# Reading the interface of a minibinder for NapD

The target is the chaperone NapD from Aeromonadaceae: MTEHEWHVASLVVYCRPEHMQAAMDAITRLEGVEVPVSSDQGKLVVAIEGPSKRGVVDAIDRIALLDGILSTTLIYHEFAELEAGEEQQ

The starting design is a minibinder of 64 residues: SSPEEDARREMLKEELLKLAAIIPALAKFVQKLKEEGMPEGLVQKVAGKREGAMREYRRVEKKL

The two are predicted to dock like this:
């Protein structure tokens, strides 16, 4: 299972404070997604990585639909092409 | 404090938040590129972007 690309993205997410813990729990269950920064005022930084742009977009869309999410803003997105099958040899 | 100074501080805080979002994404990117054995030049280019973002964060933070 060799990736051709690797994508990284970050978002700023605004969330109602009373929904924030449940939203963070749901966000971190998504594959390749972390919340490295959060505040008790409902501001979250969300970092996403994965092998395709579609996966990044799907993750953003799923986050935006969680209860208590007021907005999502894509701050950064970058990708690199990887060489298939590159292993020791 | 004045409305002008409050607006300035909010702009600076917004800039810091954006940089705080960029830095961990670049850290994940560097880690993945290293794991995949990508050329050191590419790894260092992305690592340099992260270091530059960290310097900018500190520069903006000092203005608060």
């Amino acid at each position: 299972m060799t990736e051709h690309e690797w994508h990284v993205a970050s978002l700023v997410v605004y969330c109602r404070p009373e929904h924030m813990q449940a939203a963070m729990d749901a966000i971190t269950r998504l594959e390749g997604v972390e919340v490295p920064v959060s505040s008790d005022q409902g501001k979250l930084v969300v970092a996403i990585e994965g092998p395709s742009k579609r996966g990044v977009v799907d993750a953003i869309d799923r986050i935006a639909l969680l209860d208590g999410i007021l907005s999502t803003t894509l701050i950064y997105h970058e990708f690199a092409e990887l060489e298939a099958g590159e292993e020791q040899q | 404090s004045s409305p002008e100074e409050d607006a300035r501080r909010e702009m600076l805080k917004e800039e810091l938040l954006k940089l705080a979002a960029i830095i961990p994404a670049l850290a994940k990117f560097v880690q993945k590129l290293k794991e995949e054995g990508m050329p050191e030049g590419l790894v260092q280019k992305v690592a340099g972007k992260r270091e530059g973002a960290m310097r900018e964060y500190r520069r903006v933070e000092k203005k608060l």

The binder lays its first helix across the target's β-strands. Binder Leu17, Ala21, Ala25 and Phe29 face a largely nonpolar surface that includes target Val8, Val12, Val45, Ile75 and Tyr76. Around it lie the target's acidic Glu3, Glu34, Glu49 and Glu78.

All structures and outcomes here are computed, and none has been tested experimentally. Each variant makes one edit to the parent, meaning the best binder design so far.

## The flanks of the first helix

Binder Glu36 rests against target Leu82 at the end of the first helix. What does reversing its charge with E36K do?

Prediction: E36K is expected to enhance affinity. Lysine keeps the Leu82 contact and adds a salt bridge to target Glu3, so a positive charge seems to suit this acidic neighborhood. This variant becomes the parent.

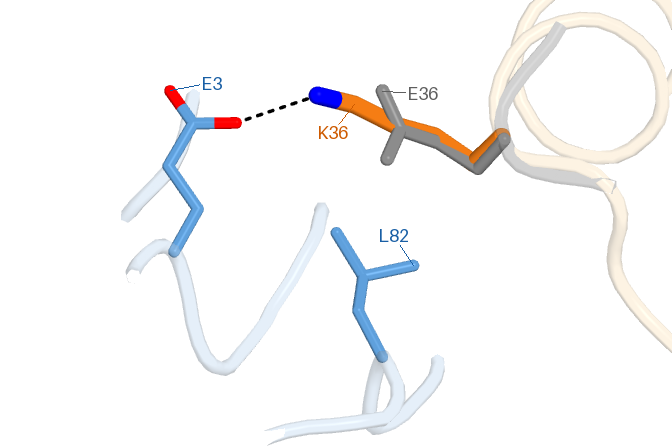
E36K beside target Glu3 and Leu82, with the old side chain in gray, the new one in orange and target residues in blue. Here and below, any dashes link polar atoms that lie close in one sampled model; the discussion ignores those that don't recur across predictions.

How does the same reversal fare earlier in the helix, as E14K?

Prediction: E14K ranks lower. Binder Glu14 hydrogen-bonds to target Tyr14, whereas lysine finds no lasting partner. A carboxylate can accept a hydrogen bond from the tyrosine hydroxyl and a charged amine cannot, which may explain the loss.

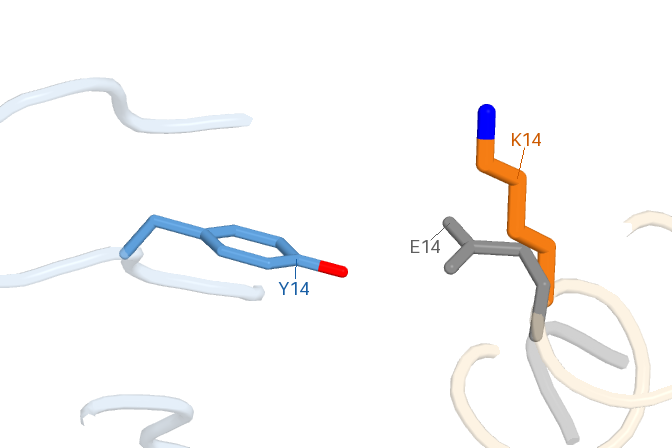
E14K beside target Tyr14.

What if K36T puts a short polar side chain at the helix's end?

Prediction: K36T is disfavored by the calculation. Threonine still touches target Leu82 but gives up the salt bridge to target Glu3. Binder Lys32 pairs with Glu3 instead, apparently without making up the difference.

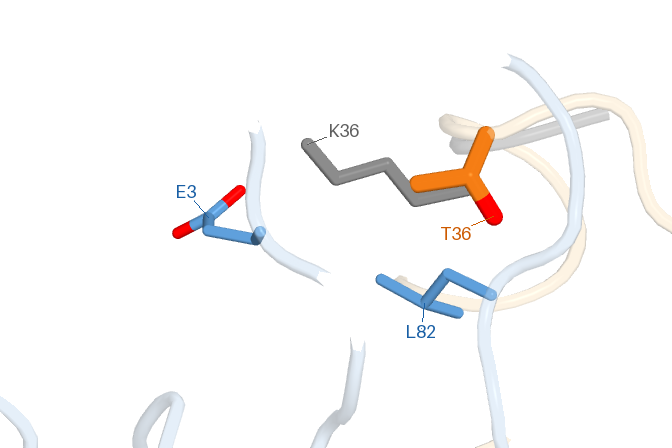
K36T with target Glu3 and Leu82.

And what about a hydrophobic residue there, with K36I?

Prediction: K36I ranks far lower, and the binder can no longer be placed reliably on the target. Isoleucine cannot form the salt bridge to target Glu3, and β-branching tends to suit helices poorly. Threonine shares both drawbacks, however, so they do not fully explain the larger drop.

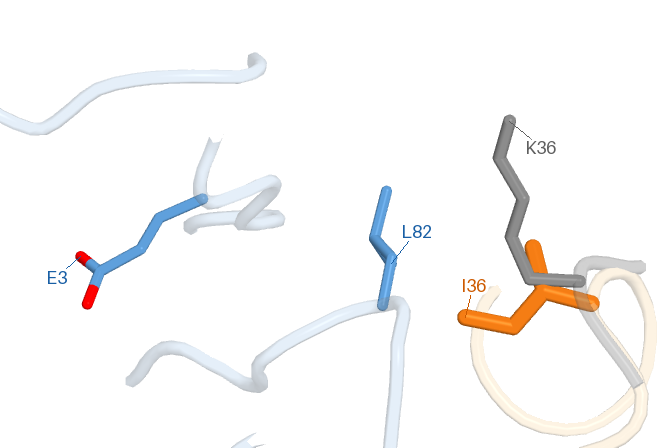
K36I with target Glu3 and Leu82.

## The face of the sheet and its borders

Binder Ala25 sits against target Tyr76 in the middle of the interface. How does an aromatic ring fare there, with A25F?

Prediction: A25F is predicted to be strongly deleterious, leaving no dependable binding arrangement. The helix probably lies too close to the sheet here to fit a ring in place of a methyl group.

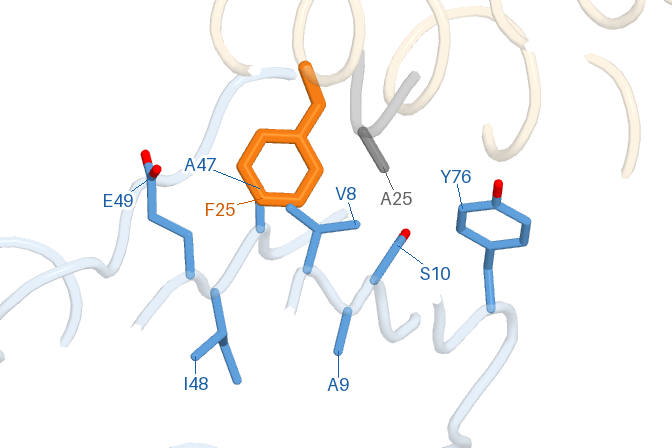
A25F among target Val8, Ser10, Ala47, Glu49 and Tyr76.

From the second helix, binder Lys49 forms a salt bridge with target Glu78. What does K49R change?

Prediction: K49R ranks about the same. Arginine makes the same bridge, suggesting that either positive group serves. Binder Lys32 also gains a bridge to target Glu3, with no evident benefit, and the parent keeps Lys49.

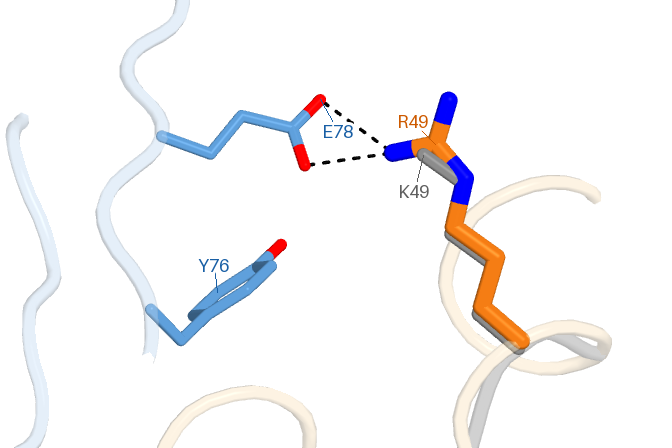
K49R near target Tyr76 and Glu78.

Binder Phe29 lies across target Val8, Glu78, Phe79 and Ala80. What follows when F29A removes its ring?

Prediction: F29A underperforms badly in silico, and the binder's placement becomes uncertain. Alanine is probably too short to cover this patch, leaving a gap in the nonpolar packing.

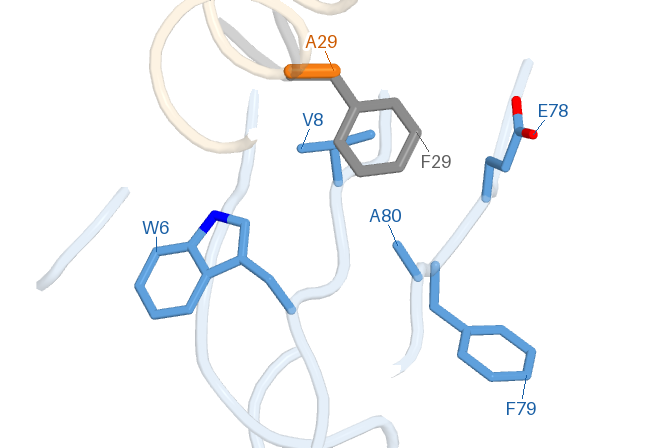
F29A laid onto the earlier design's pose, with target Trp6, Val8, Glu78, Phe79 and Ala80.

Binder Leu17 meets target Val12 and Tyr14. What is the effect of L17Y?

Prediction: L17Y is expected to reduce affinity sharply. The tyrosine leaves both partners and leans on target Lys43. Its longer, flatter side chain may not fit where leucine does.

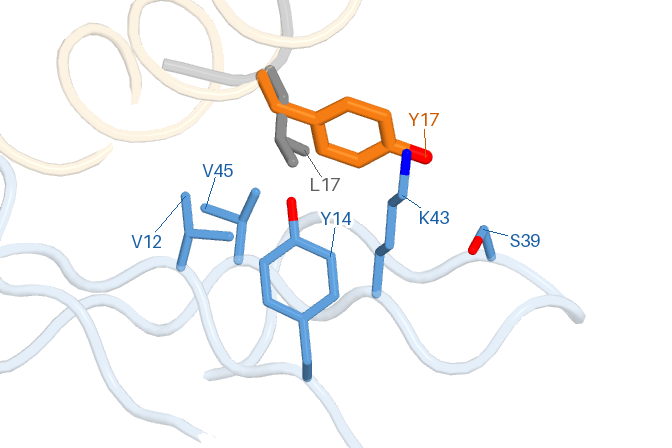
L17Y with target Val12, Tyr14, Lys43 and Val45.

Binder Lys32 lies along target Trp6. What happens when K32M keeps a long side chain but removes the charge?

Prediction: K32M ranks far lower. Methionine preserves the Trp6 contact, but binder Lys36 loses its salt bridge to target Glu3. That indirect loss may contribute, though it need not mean that position 32 itself requires a charge.

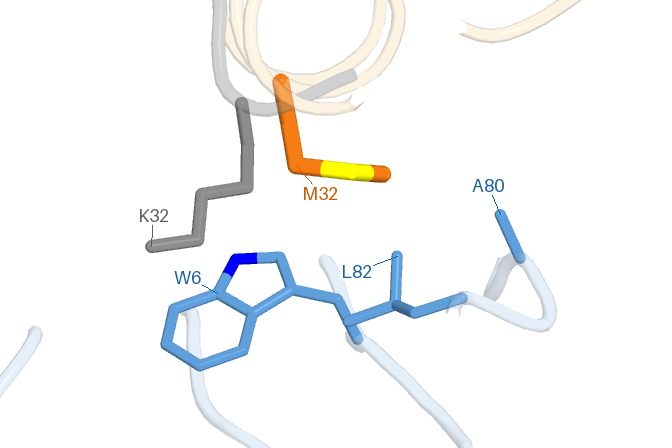
K32M near target Trp6, Ala80 and Leu82.

Binder Ala21 touches target Val45 and Ile75 and makes a backbone hydrogen bond to target Ser10. How does the larger side chain of A21L fare?

Prediction: The calculation strongly disfavors A21L. The binder adopts a different pose, with leucine against target Val37 and Lys43 in place of the old partners. The added bulk likely prevents the helix from seating as before.

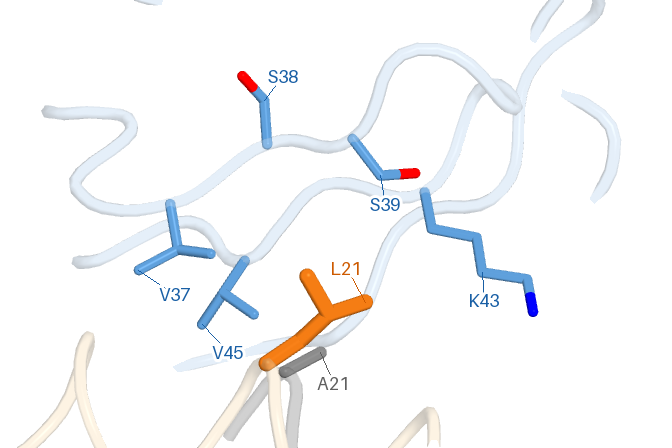
A21L with the old binder laid onto the new pose, near target Val37, Lys43 and Val45.

In the loop after the first helix, binder Met38 touches target Leu82. What does M38F do?

Prediction: M38F underperforms in silico. The ring reaches target Ala80 and Glu81 as well as Leu82, while binder Lys36 shifts from Leu82 to target Trp6. Disturbing that neighbor may cost more than the broader contact gains.

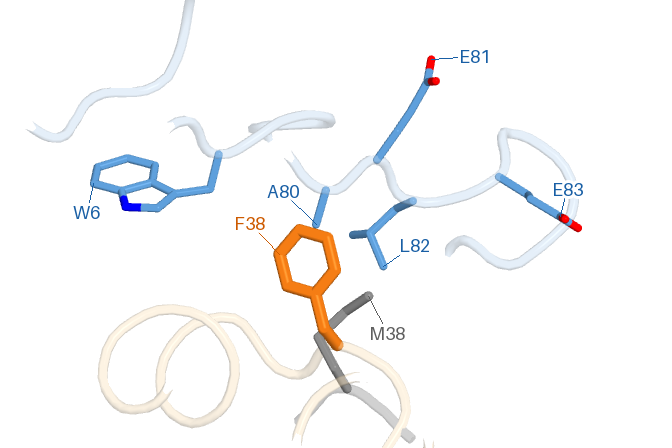
M38F with target Trp6, Ala80, Glu81 and Leu82.

Back over the sheet, what if F29L exchanges the aromatic ring for a branched aliphatic group?

Prediction: F29L is expected to enhance affinity greatly. Leucine keeps target Val8 and Glu78, gives up Phe79 and Ala80, and reaches Trp6. Binder Ala25 now touches target Val8, and binder Lys32 bridges to target Glu3. Leucine may let the helix settle more snugly while filling space that alanine leaves empty. The new parent carries E36K+F29L.

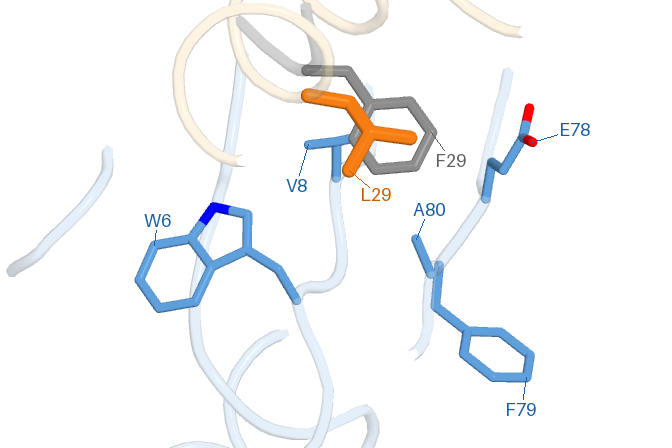
F29L with target Trp6, Val8, Glu78, Phe79 and Ala80.

Binder Pro24 sits within the first helix, against target Pro36. How does P24I compare?

Prediction: P24I ranks higher. Isoleucine keeps the Pro36 contact, and changes appear elsewhere: binder Glu10 bridges to target Lys43, binder Glu14 hydrogen-bonds to target Tyr14, and binder Leu17 reaches target Val45. Binder Ala25 and Leu29 lose target Val8 and Trp6, respectively. Replacing proline restores a backbone NH, which may regularize the helix and adjust how it lies. The parent is now E36K+F29L+P24I.

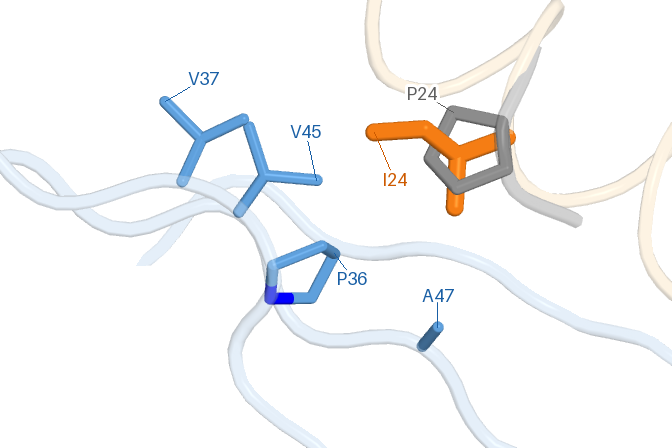
P24I near target Pro36, Val37, Val45 and Ala47.

## The helix end and adjoining loop

What does K36R do by offering target Glu3 a different positive group?

Prediction: K36R is predicted to be neutral. Arginine retains the salt bridge and the contact with target Leu82, and adds a hydrogen bond to the Glu3 backbone. Binder Ala25 also regains target Val8. A long, positive side chain seems to be what counts, and Lys36 stays.

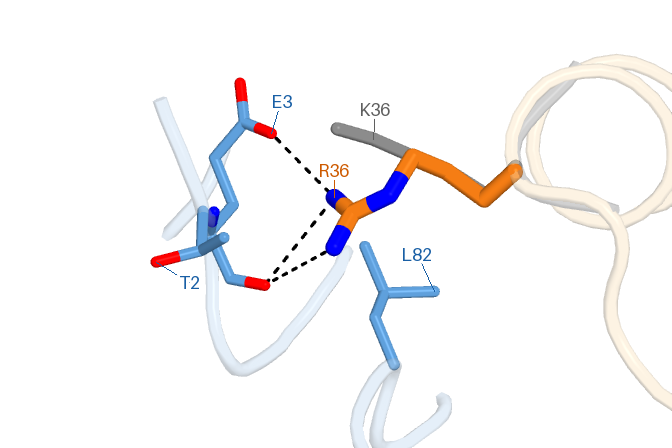
K36R with target Thr2, Glu3 and Leu82.

Binder Pro39 lies in the loop. What comes of making it polar and more flexible with P39Q?

Prediction: P39Q ranks level with the parent and is not kept. Neither residue makes a persistent contact with the target, which probably explains the indifference.

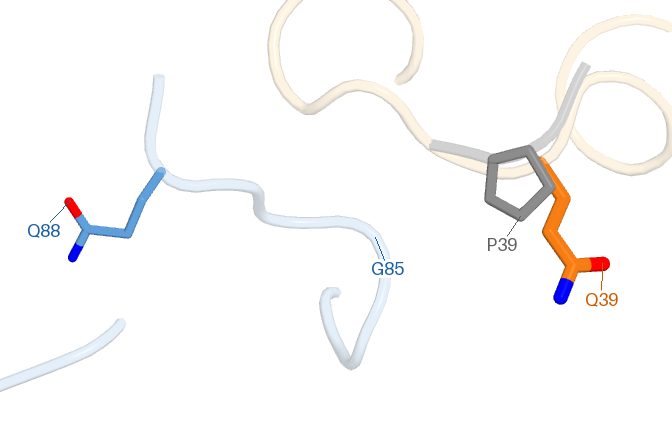
P39Q with target Gly85 and Gln88.

In this parent, binder Lys32 engages target Glu3 as well as Trp6. What if K32A trims it back?

Prediction: K32A leaves predicted affinity about unchanged. Alanine loses the salt bridge but still touches Trp6. New contacts from binder Leu33 to target Ala80 and from binder Lys36 to Trp6 may compensate. Unlike in K32M, the Lys36 bridge survives, although the different parents limit that comparison. The parent keeps Lys32.

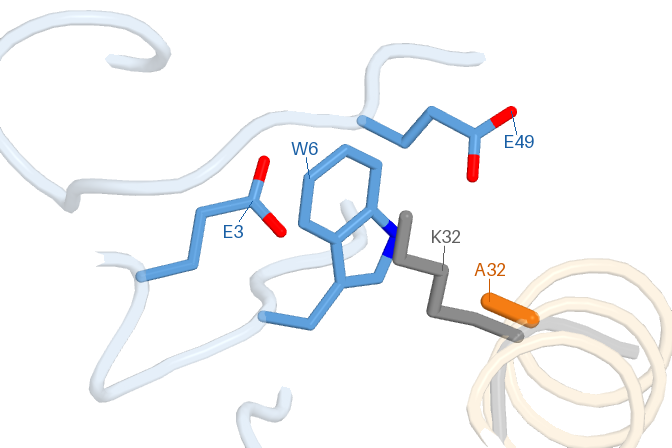
K32A near target Glu3, Trp6 and Glu49.

How does a small polar residue fare in the loop, with P39S?

Prediction: P39S is neutral in the calculation and is not carried forward. Serine, like proline, has no regular partner on the target. Binder Met38 picks up target Glu83, to no apparent effect.

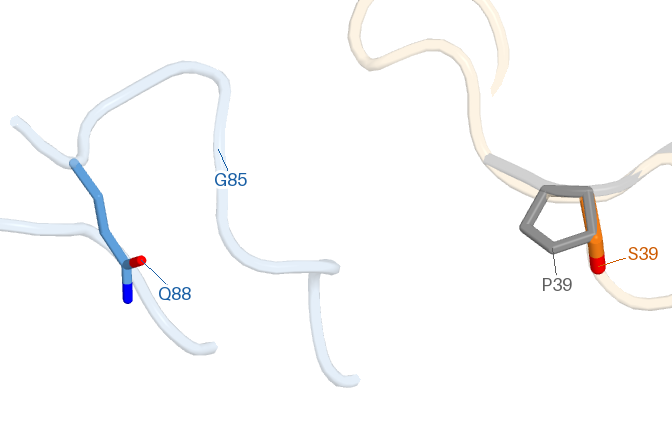
P39S with target Gly85 and Gln88.

## The middle of the first helix

Binder Ala21 faces target Ser10. What happens when A21T supplies a hydroxyl group?

Prediction: A21T is predicted to be strongly deleterious. Threonine keeps the backbone hydrogen bond and adds another to Ser10, but trades target Ile75 for Val45. Binder Glu10 loses its bridge to target Lys43, even as binder Ala25 gains target Val8 and binder Leu29 gains target Trp6 and Ala80. As with leucine, extra bulk here probably unsettles the helix.

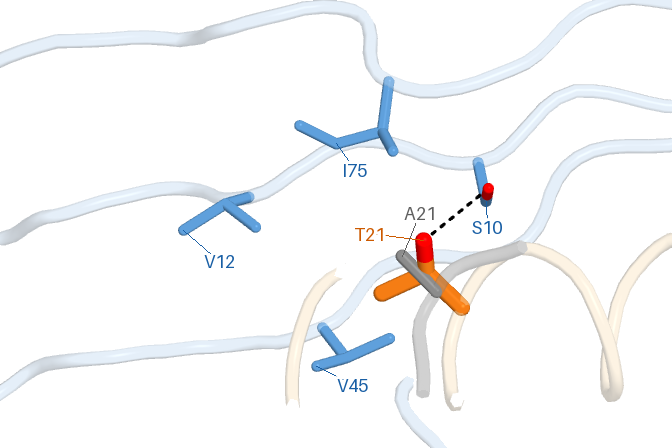
A21T among target Ser10, Val12, Val45 and Ile75.

Binder Lys28 forms salt bridges with target Glu34 and Glu49 and lies against target Ala47. What does the nonpolar edit K28L do?

Prediction: K28L ranks about the same, so Lys28 stays. Leucine loses the bridges and only grazes target Val8, Glu34, Ala47 and Glu49. The contacts do not explain this tolerance, though exposed salt bridges often contribute little because water competes for the charges.

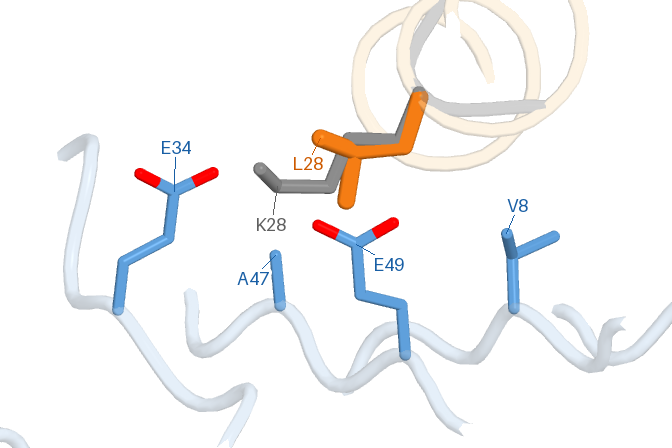
K28L with target Val8, Glu34, Ala47 and Glu49.

## The interface as a whole

The best design carries E36K+F29L+P24I and ranks far above the start, with a confidently predicted interface.

Its sequence is: SSPEEDARREMLKEELLKLAAIIIALAKLVQKLKEKGMPEGLVQKVAGKREGAMREYRRVEKKL

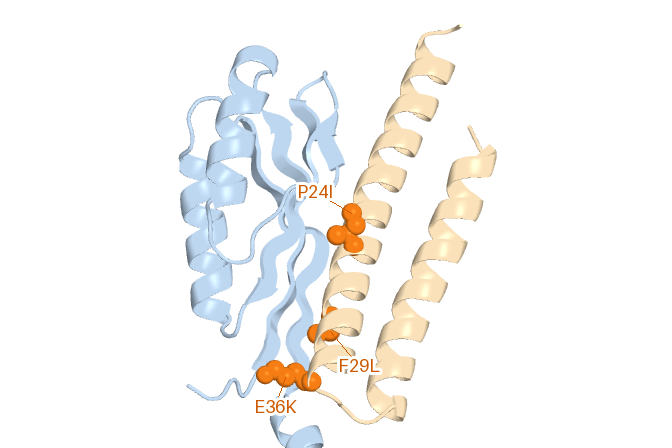
The final complex, with the target in pale blue, the binder in pale orange and side chains that differ from the start as orange spheres.

The predictions favor a helix lying close against NapD's sheet, carried by binder positions 17, 21, 25 and 29. They prefer alanine at 21 and 25, flanked by leucine at 17 and 29, with isoleucine over proline at 24. At the edges, they favor glutamate at binder position 14, facing target Tyr14, and lysine or arginine at binder position 36, facing target Glu3. Binder positions 28, 39 and 49 tolerate the replacements tried, while position 32 gives mixed results.

The calculations argue against enlarging either central alanine, placing aromatic rings at binder positions 17, 29 or 38, shrinking position 29 to alanine, or putting an uncharged, β-branched residue at 36. Against this target, they appear to reward a well-fitting helix more than added contacts.